Student: What surface does this minibinder cover on its target, the PTS system glucose-specific EIIA component from Campylobacterota?

Target sequence: MFGFFKRKRRDVFSPVDGQLLTLESVDDEVFSQRMAGDGLAILPVGEVFTAPIDGVVTKIFSTNHAYSVKSDQDLEVMVHIGLETVALKGEGFERLAQEGDEVKAGDPIIKADLNYIKAHAKDIVTPILITDESKYEAIDKNTNVVITGDAIMEVI

Starting binder: SLSEEERARLEKLYELMDGFVPNYVEGELKISEKELVRQLSKLLDVDEKAVEKEFKRRVRAYRRAQQ

Predicted complex (target, then binder):
Amino acid sequence: MFGFFKRKRRDVFSPVDGQLLTLESVDDEVFSQRMAGDGLAILPVGEVFTAPIDGVVTKIFSTNHAYSVKSDQDLEVMVHIGLETVALKGEGFERLAQEGDEVKAGDPIIKADLNYIKAHAKDIVTPILITDESKYEAIDKNTNVVITGDAIMEVI
Amino acid sequence: SLSEEERARLEKLYELMDGFVPNYVEGELKISEKELVRQLSKLLDVDEKAVEKEFKRRVRAYRRAQQ
Repeated sequence: MFGFFKRKRRDVFSPVDGQLLTLESVDDEVFSQRMAGDGLAILPVGEVFTAPIDGVVTKIFSTNHAYSVKSDQDLEVMVHIGLETVALKGEGFERLAQEGDEVKAGDPIIKADLNYIKAHAKDIVTPILITDESKYEAIDKNTNVVITGDAIMEVI
Repeated sequence: SLSEEERARLEKLYELMDGFVPNYVEGELKISEKELVRQLSKLLDVDEKAVEKEFKRRVRAYRRAQQ
């Protein structure tokens, strides 16, 4: 009997433990004005940044400060670790995955030294961006504190 | 004695505090101490007064270590 079709939710999951923030609160106009995509930010307290969705790692920037995962439904999410961290030229970052890897949400991608970023870059605040123009809603919680793997956005 | 599940929740609480306490002391925390304590208690199902006591203990220790 195929009397129903269950619509699959397309959630984005927190890549790291921390405190969720709005993009508007990020002290960088590229992110706060949504020039690089729409989404949320996180103030991380963990150092292992994970896949935010199931899919394929399509990009890890050569400086290891940002990465993207793309699902089989064309959802693409970028995690940009810290602000102005491209200027660190890879210092403070350890690559834990490779481009082309098939991953599940929560699989490790980059380890980042938050103390190093605080000392040598602008901020540790981390934009989490939907980059394929999908619409989303933030998942309504009474809390902004999340752990890796908590759902944070529902793609509409 | 603590169950395995209760031990895991406390270990996670302490891990989160290792990150949040420095942020709080250094003025980077975007949430009040009271609200952070409430959210950690709810997230991990740990008594709020116990969370508050441990958070304050860690704040004092962190401040002392920076001197």

Tutor: It covers strands and loops around the target's Gly18, Gln19, Val45, Val145 and Ile147, bordered by the charged Asp17 and Lys118. The binder presents helices and a connecting loop. None of these binders has been made or assayed, so all structures and binding effects are computed.

Student: In the binder's loop, Ile31 rests against target Gln19. What does p.Ile31His do?

Tutor: Predicted binding is weaker, so the starting design remains the running best. The mutant has no reliable pose, leaving the cause unclear.

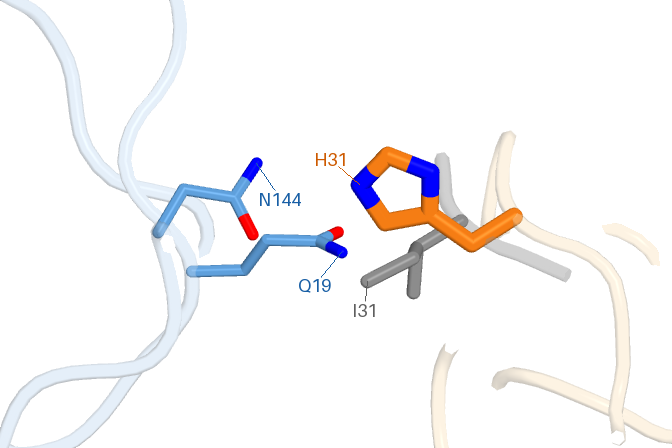
Change p.Ile31His near target Gln19 and Asn144, with the old side chain gray, the new one orange and target residues blue. Throughout, dashed lines are the polar contacts of just the one model drawn; the text counts only contacts that most of the models share.

Student: And p.Ile31Asn, at that same Gln19 contact?

Tutor: Predicted binding is about the same, and the change is not kept. Asn31 hydrogen-bonds to Gln19, while binder Gln39 exchanges its bonds to the target's Asn144 and Val145 backbone for one to Thr143. These may cancel out.

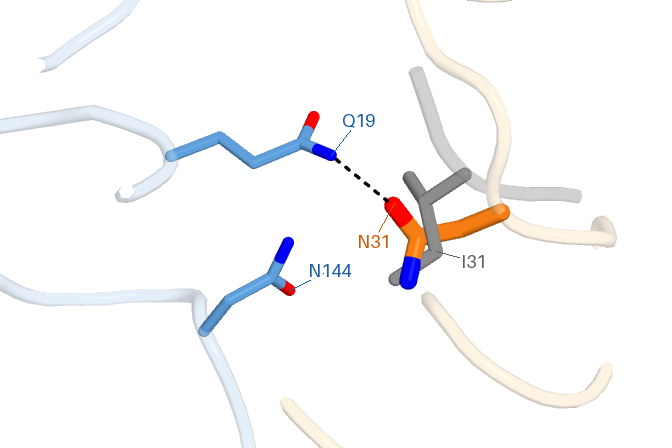
Change p.Ile31Asn beside target Gln19 and Asn144.

Student: The binder's Leu43, in its second helix, only grazes target Val145, Ile147 and Asp150. What about p.Leu43Lys?

Tutor: It is predicted to stabilize the complex and becomes the running best. Lys43 lies against Val145 and forms a salt bridge with Asp150. Lysine probably suits this spot because its greasy stem ends in a positive charge.

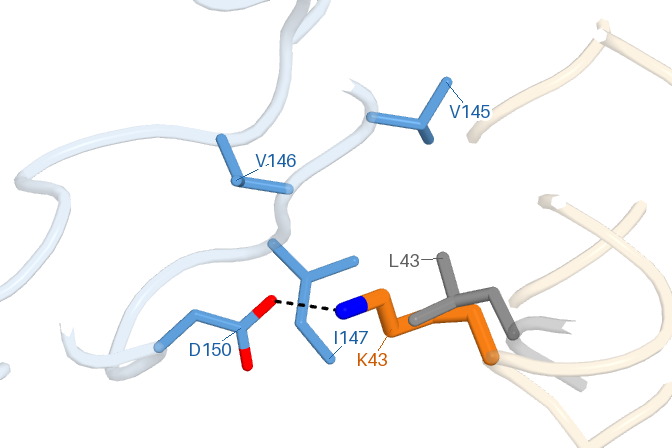
Change p.Leu43Lys with target Val145, Ile147 and Asp150.

Student: Suppose p.Lys43Leu reverses that, alongside p.Lys30Met. Binder Lys43 has those Val145 and Asp150 contacts, and loop residue Lys30 here just brushes target Gln19.

Tutor: That is a predicted loss, so both lysines stay. Met30 meets target Gln19 and Leu21, and the restored leucine touches Val145, but the salt bridge is gone. Its loss fits the previous result, though methionine's share is unknown.

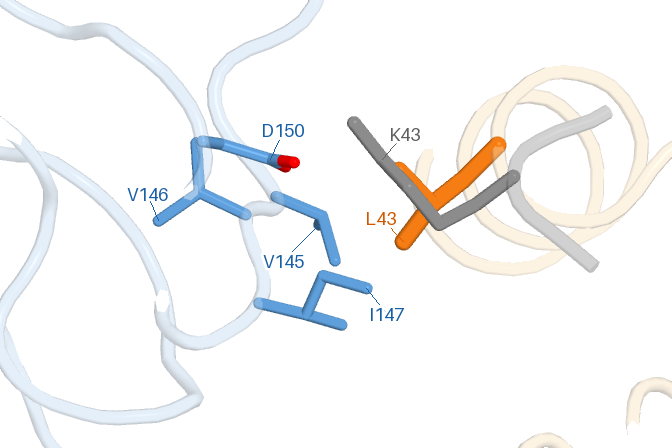
Change p.Lys43Leu with target Val145, Ile147 and Asp150.

Student: Binder Ile31 now only skims target Gln19 and Asn144. How does p.Ile31Met fare?

Tutor: This mutant is more likely to bind, by the model, and takes over as the running best. Met31 settles against Gln19, Thr143 and Asn144, probably because its flexible chain reaches further than isoleucine or asparagine and adapts better than a histidine ring. Binder Glu26 also gains a salt bridge to target Lys118.

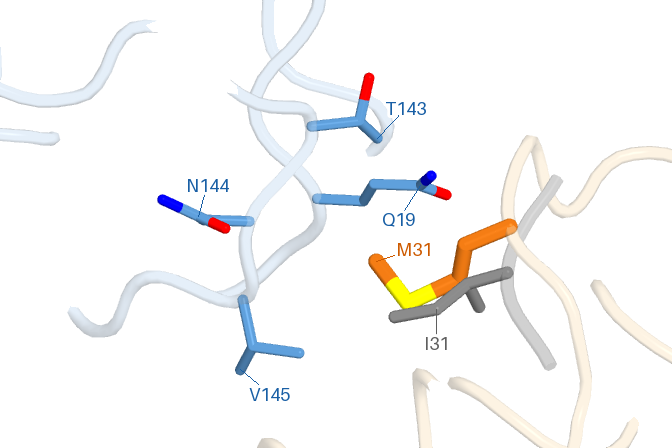
Change p.Ile31Met among target Gln19, Thr143 and Asn144.

Student: What happens with p.Glu26Ala, at the first-helix residue making that bridge to Lys118?

Tutor: Predicted binding is essentially unchanged, and Glu26 stays. Ala26 has no lasting target contact, which suggests the bridge is worth little.

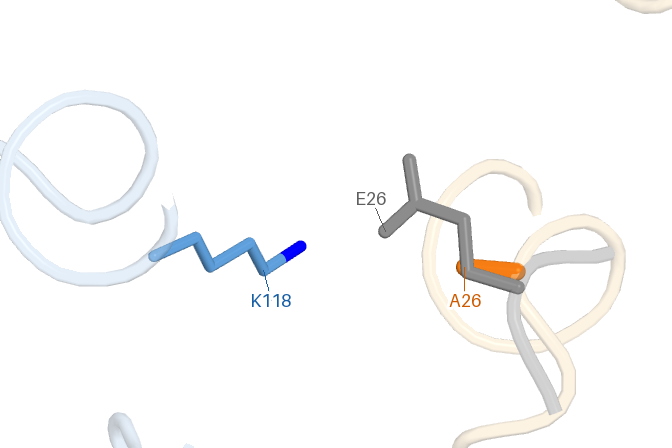
Change p.Glu26Ala near target Lys118.

Student: And if p.Glu26Asn gives Lys118 a neutral, polar neighbor instead?

Tutor: Again the prediction holds level, and Glu26 remains. Asn26 makes no consistent contact either. Charges exposed to water often gain little by pairing, which could explain both results.

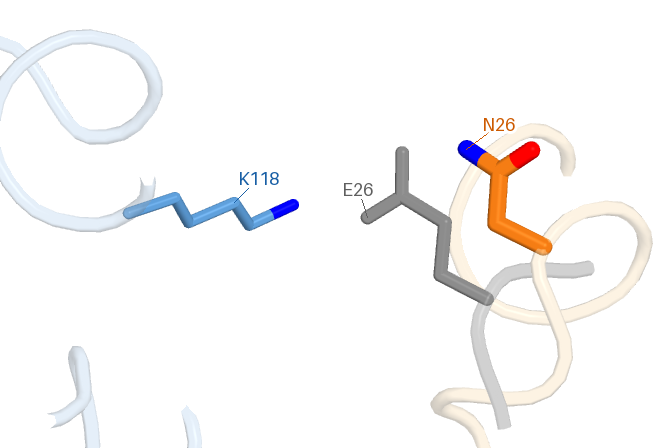
Change p.Glu26Asn near target Lys118.

Student: Leu16, in the binder's first helix, leans on target Asp17 and Ile147. What does p.Leu16Val give?

Tutor: Weaker predicted binding, so leucine stays. Val16 keeps Asp17 but loses Ile147, and is probably too short to reach that hydrophobic partner.

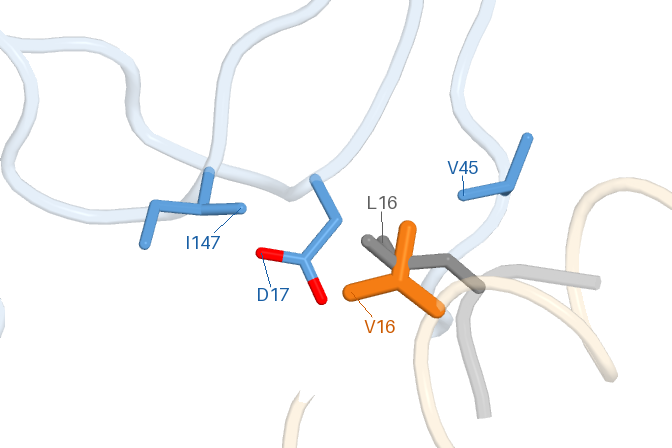
Change p.Leu16Val between target Asp17 and Ile147.

Student: What about p.Phe20Tyr with p.Gln39His? Phe20, in the binder's first helix, covers target Gly18, Val45 and Val145. Gln39, in the second, touches Asn144 and Val145 and hydrogen-bonds to the backbone of Thr143 and Val145.

Tutor: The pair is predicted to destabilize the complex greatly and is dropped. No dependable pose emerges. A buried hydroxyl or disrupted backbone bonds could be responsible, but the changes cannot be separated.

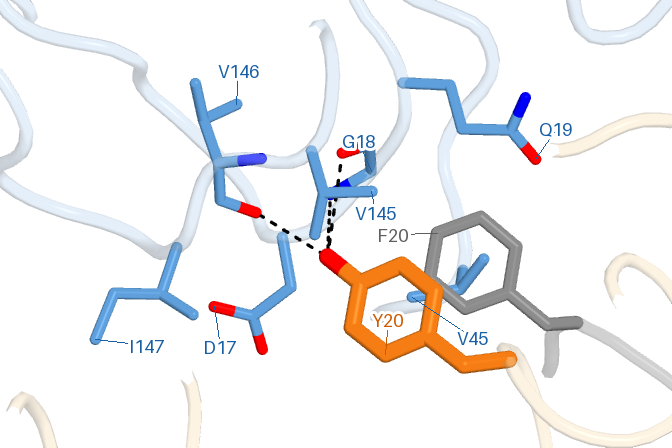
Change p.Phe20Tyr with target Gly18, Val45 and Val145.

Student: Asn23, in the binder's first helix, hydrogen-bonds to target Lys118. How does p.Asn23Leu compare?

Tutor: It brings a large predicted gain and is the new running best. Leu23 gives up the hydrogen bond and nestles against the target's own Leu43. Burying hydrophobic surface probably pays more than an exposed polar contact.

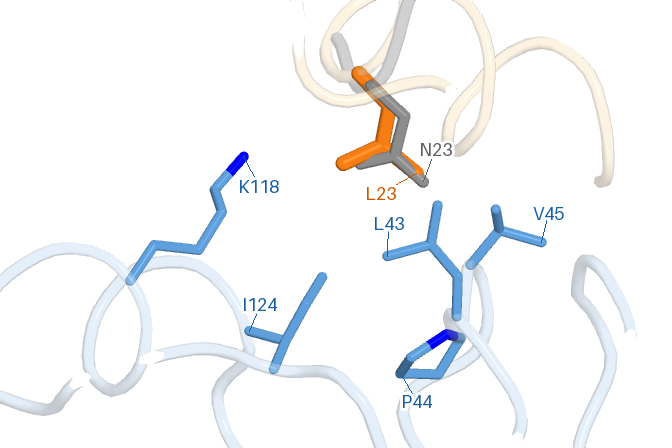
Change p.Asn23Leu near target Leu43, Val45 and Lys118.

Student: Consider p.Gly19Tyr with p.Gln39His. Binder Gly19, in the first helix, scarcely meets target Val45, while Gln39 lies along Thr143, Asn144 and Val145, hydrogen-bonding to them.

Tutor: This mutant is far less likely to bind, by the model, and neither change is kept. Its pose is too uncertain to read contacts from. Histidine at 39 appears in both poorly faring pairs, but never alone, so blame stays open.

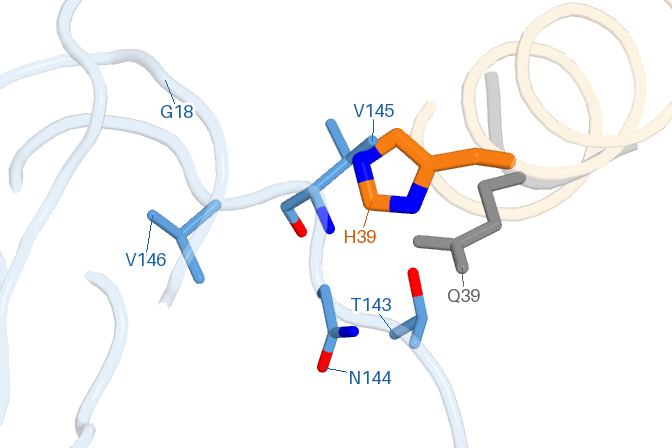
Change p.Gln39His laid onto the earlier design's pose, beside target Thr143, Asn144 and Val145.

Student: Back at binder Leu16, against target Asp17 and Ile147, what does p.Leu16Ile do?

Tutor: Predicted binding is weaker, and Leu16 remains. Ile16 holds Asp17 but misses Ile147, even as binder Glu28 picks up target Lys118. Isoleucine matches leucine in size but branches near the backbone, like valine, so shape seems to matter.

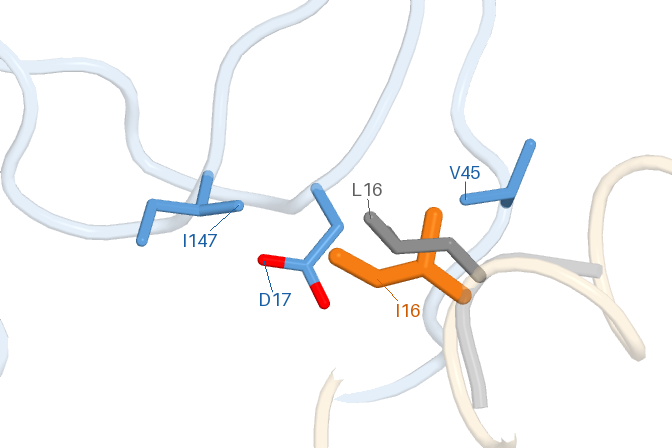
Change p.Leu16Ile between target Asp17 and Ile147.

Student: And p.Phe20Leu with p.Lys42Ser? Binder Phe20 spans target Gly18, Val45 and Val145, and Lys42, in the second helix, hardly reaches Asn142.

Tutor: The predicted loss is large, so both are discarded. Leu20 retains only Val45, Ser42 finds no steady partner, and binder Lys30 stops lying against target Gln19 and Leu21. Losing the broad ring is the likelier cause, although it is not isolated.

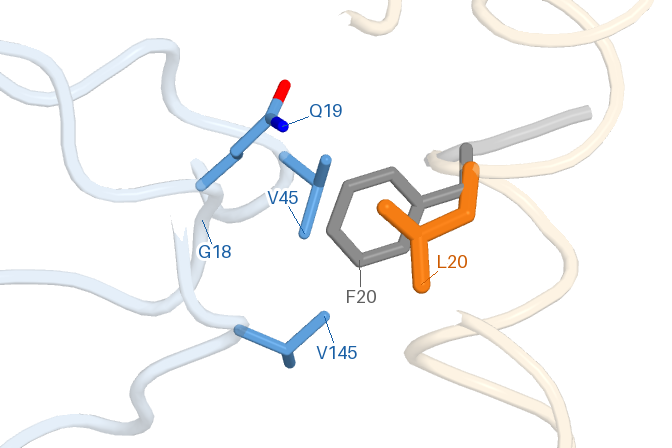
Change p.Phe20Leu with target Gly18, Val45 and Val145.

Student: Leu29, in the binder's loop, lightly touches target Gln19 and Leu43. What comes of p.Leu29Phe?

Tutor: It is predicted to destabilize the complex severely, and leucine stays. Phe29 presses on Gln19, but binder Lys30 loses its backbone hydrogen bond there, and binder Glu28 approaches the similarly charged target Asp123. The ring may push the loop out of position.

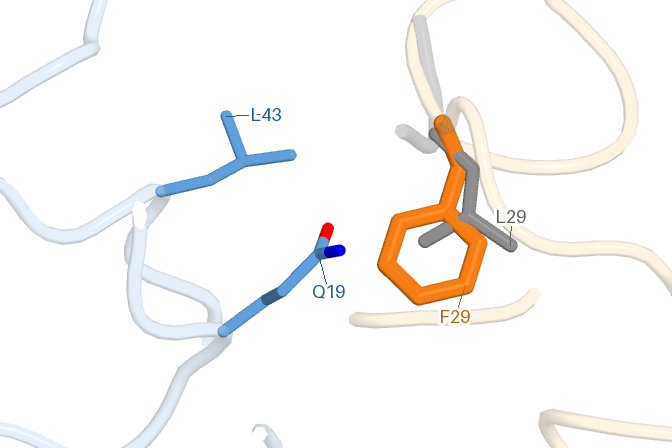
Change p.Leu29Phe beside target Gln19 and Leu43.

Student: How about p.Leu16Ser, where the binder meets target Asp17 and Ile147?

Tutor: Predicted binding is much weaker, and the running best stands. Ser16 only grazes Asp17 and Val45. Small and polar, it probably leaves bare the surface that leucine covers.

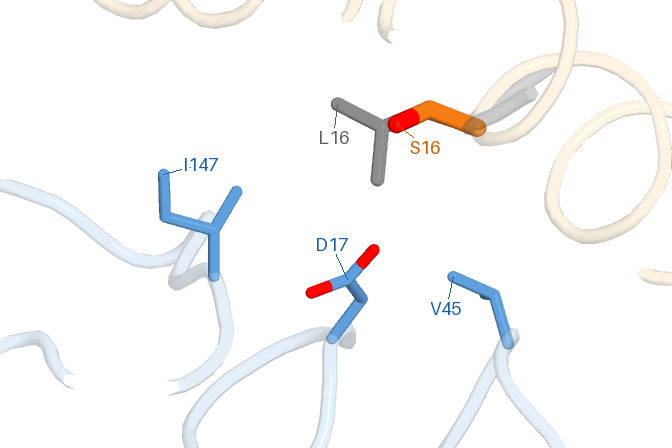
Change p.Leu16Ser near target Asp17, Val45 and Ile147.

Student: And p.Leu16Tyr, with a larger side chain facing Asp17 and Ile147?

Tutor: That is also a large predicted loss, and it is not kept. With no trustworthy pose, crowding is only a guess, but leucine outperforms smaller, larger and differently branched replacements.

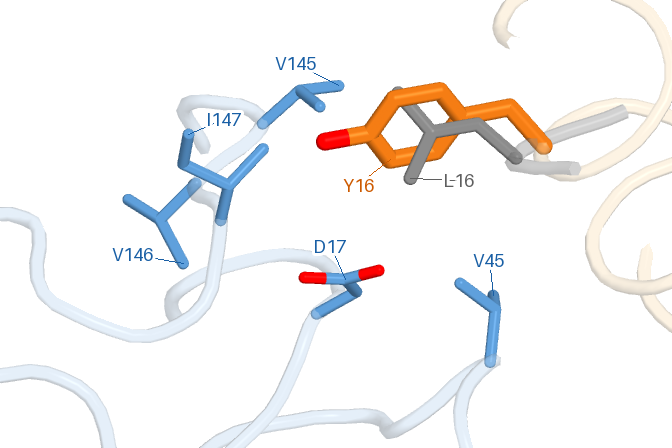
Change p.Leu16Tyr near target Asp17, Val145 and Ile147.

Student: Binder Gly19 has only its faint contact with target Val45. What does p.Gly19His do by itself?

Tutor: By the model, the mutant is much less likely to bind, so glycine stays. The pose is again uncertain. There may be no room for a ring here, which would also fit the mutant carrying Tyr19.

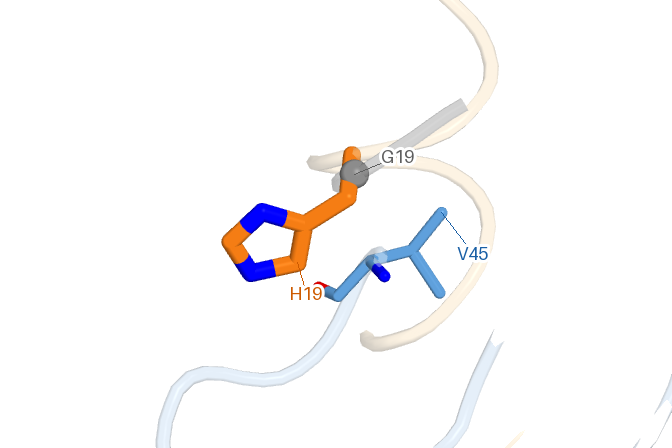
Change p.Gly19His facing target Val45.

Student: Take p.Lys30Asp with p.Gln39Leu. Binder Lys30 lies on target Gln19 and Leu21, with a backbone hydrogen bond to Gln19, and Gln39 bonds along Thr143 to Val145.

Tutor: Predicted binding is far weaker, and neither is carried forward. Asp30 merely brushes Gln19, while Leu39 touches Thr143 and Val145 without hydrogen bonds, since its side chain cannot form any. Either loss could explain the result.

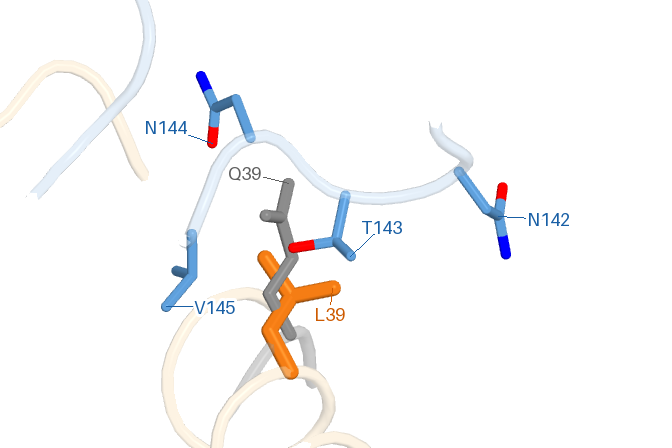
Change p.Gln39Leu along target Thr143, Asn144 and Val145.

Student: What about p.Glu28Arg with p.Lys30Gln in the binder's loop? Glu28 makes only glancing contact with target Leu43 and Lys118, and Lys30 holds Gln19 and Leu21 as before.

Tutor: Together they are predicted to stabilize the complex, making this the running best. Arg28 lies on target Leu43 and forms a salt bridge with Asp123. Gln30 preserves the backbone bond to Gln19 and the Leu21 contact. A positive charge plausibly suits Asp123, though neither change can take sole credit.

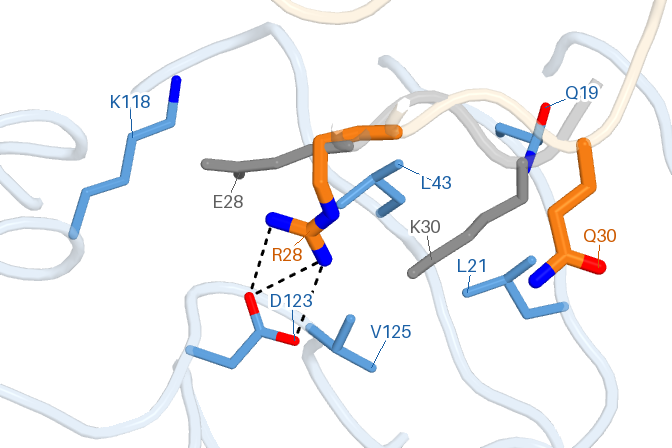
Changes p.Glu28Arg and p.Lys30Gln with target Gln19, Leu21, Leu43 and Asp123.

Student: Which design comes out best overall?

Tutor: That one, carrying p.Asn23Leu, p.Glu28Arg, p.Lys30Gln, p.Ile31Met and p.Leu43Lys. Its predicted binding is far stronger than the starting design's, and its interface is modelled with confidence.

Final binder: SLSEEERARLEKLYELMDGFVPLYVEGRLQMSEKELVRQLSKKLDVDEKAVEKEFKRRVRAYRRAQQ

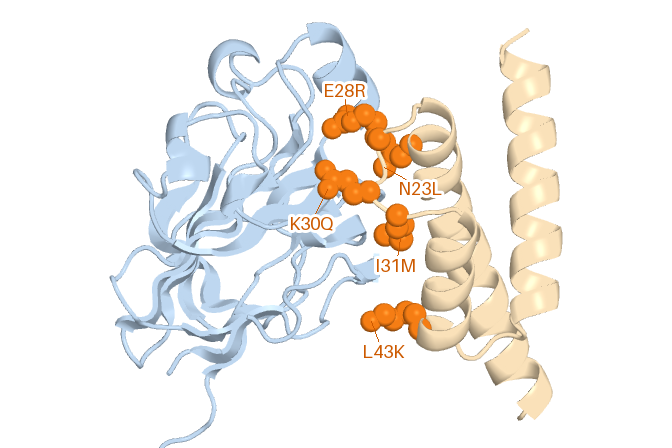
The whole final complex, with the target pale blue, the binder pale orange and side chains that differ from the start as orange spheres.

Student: So what does this target want from a binder?

Tutor: The predictions favor well-fitted hydrophobic side chains on the binder's first helix: Leu16 against target Ile147, Leu23 against target Leu43 and, on evidence from paired changes, Phe20 over Gly18, Val45 and Val145. In the loop, they favor flexible Met31 beside target Gln19 and an intact backbone bond from position 30 to that residue.

Around these, they favor long, positive side chains reaching target aspartates: Lys43 for Asp150 and probably Arg28 for Asp123. Binder Gln39 appears worth keeping for its hydrogen bond to the Val145 backbone, though it is never changed alone. Pairing binder Glu26 with target Lys118 seems optional.

What they disfavor is a ring at binder position 19, 29 or 31, and anything at 16 too short, too bulky or branched too early to fit against target Ile147.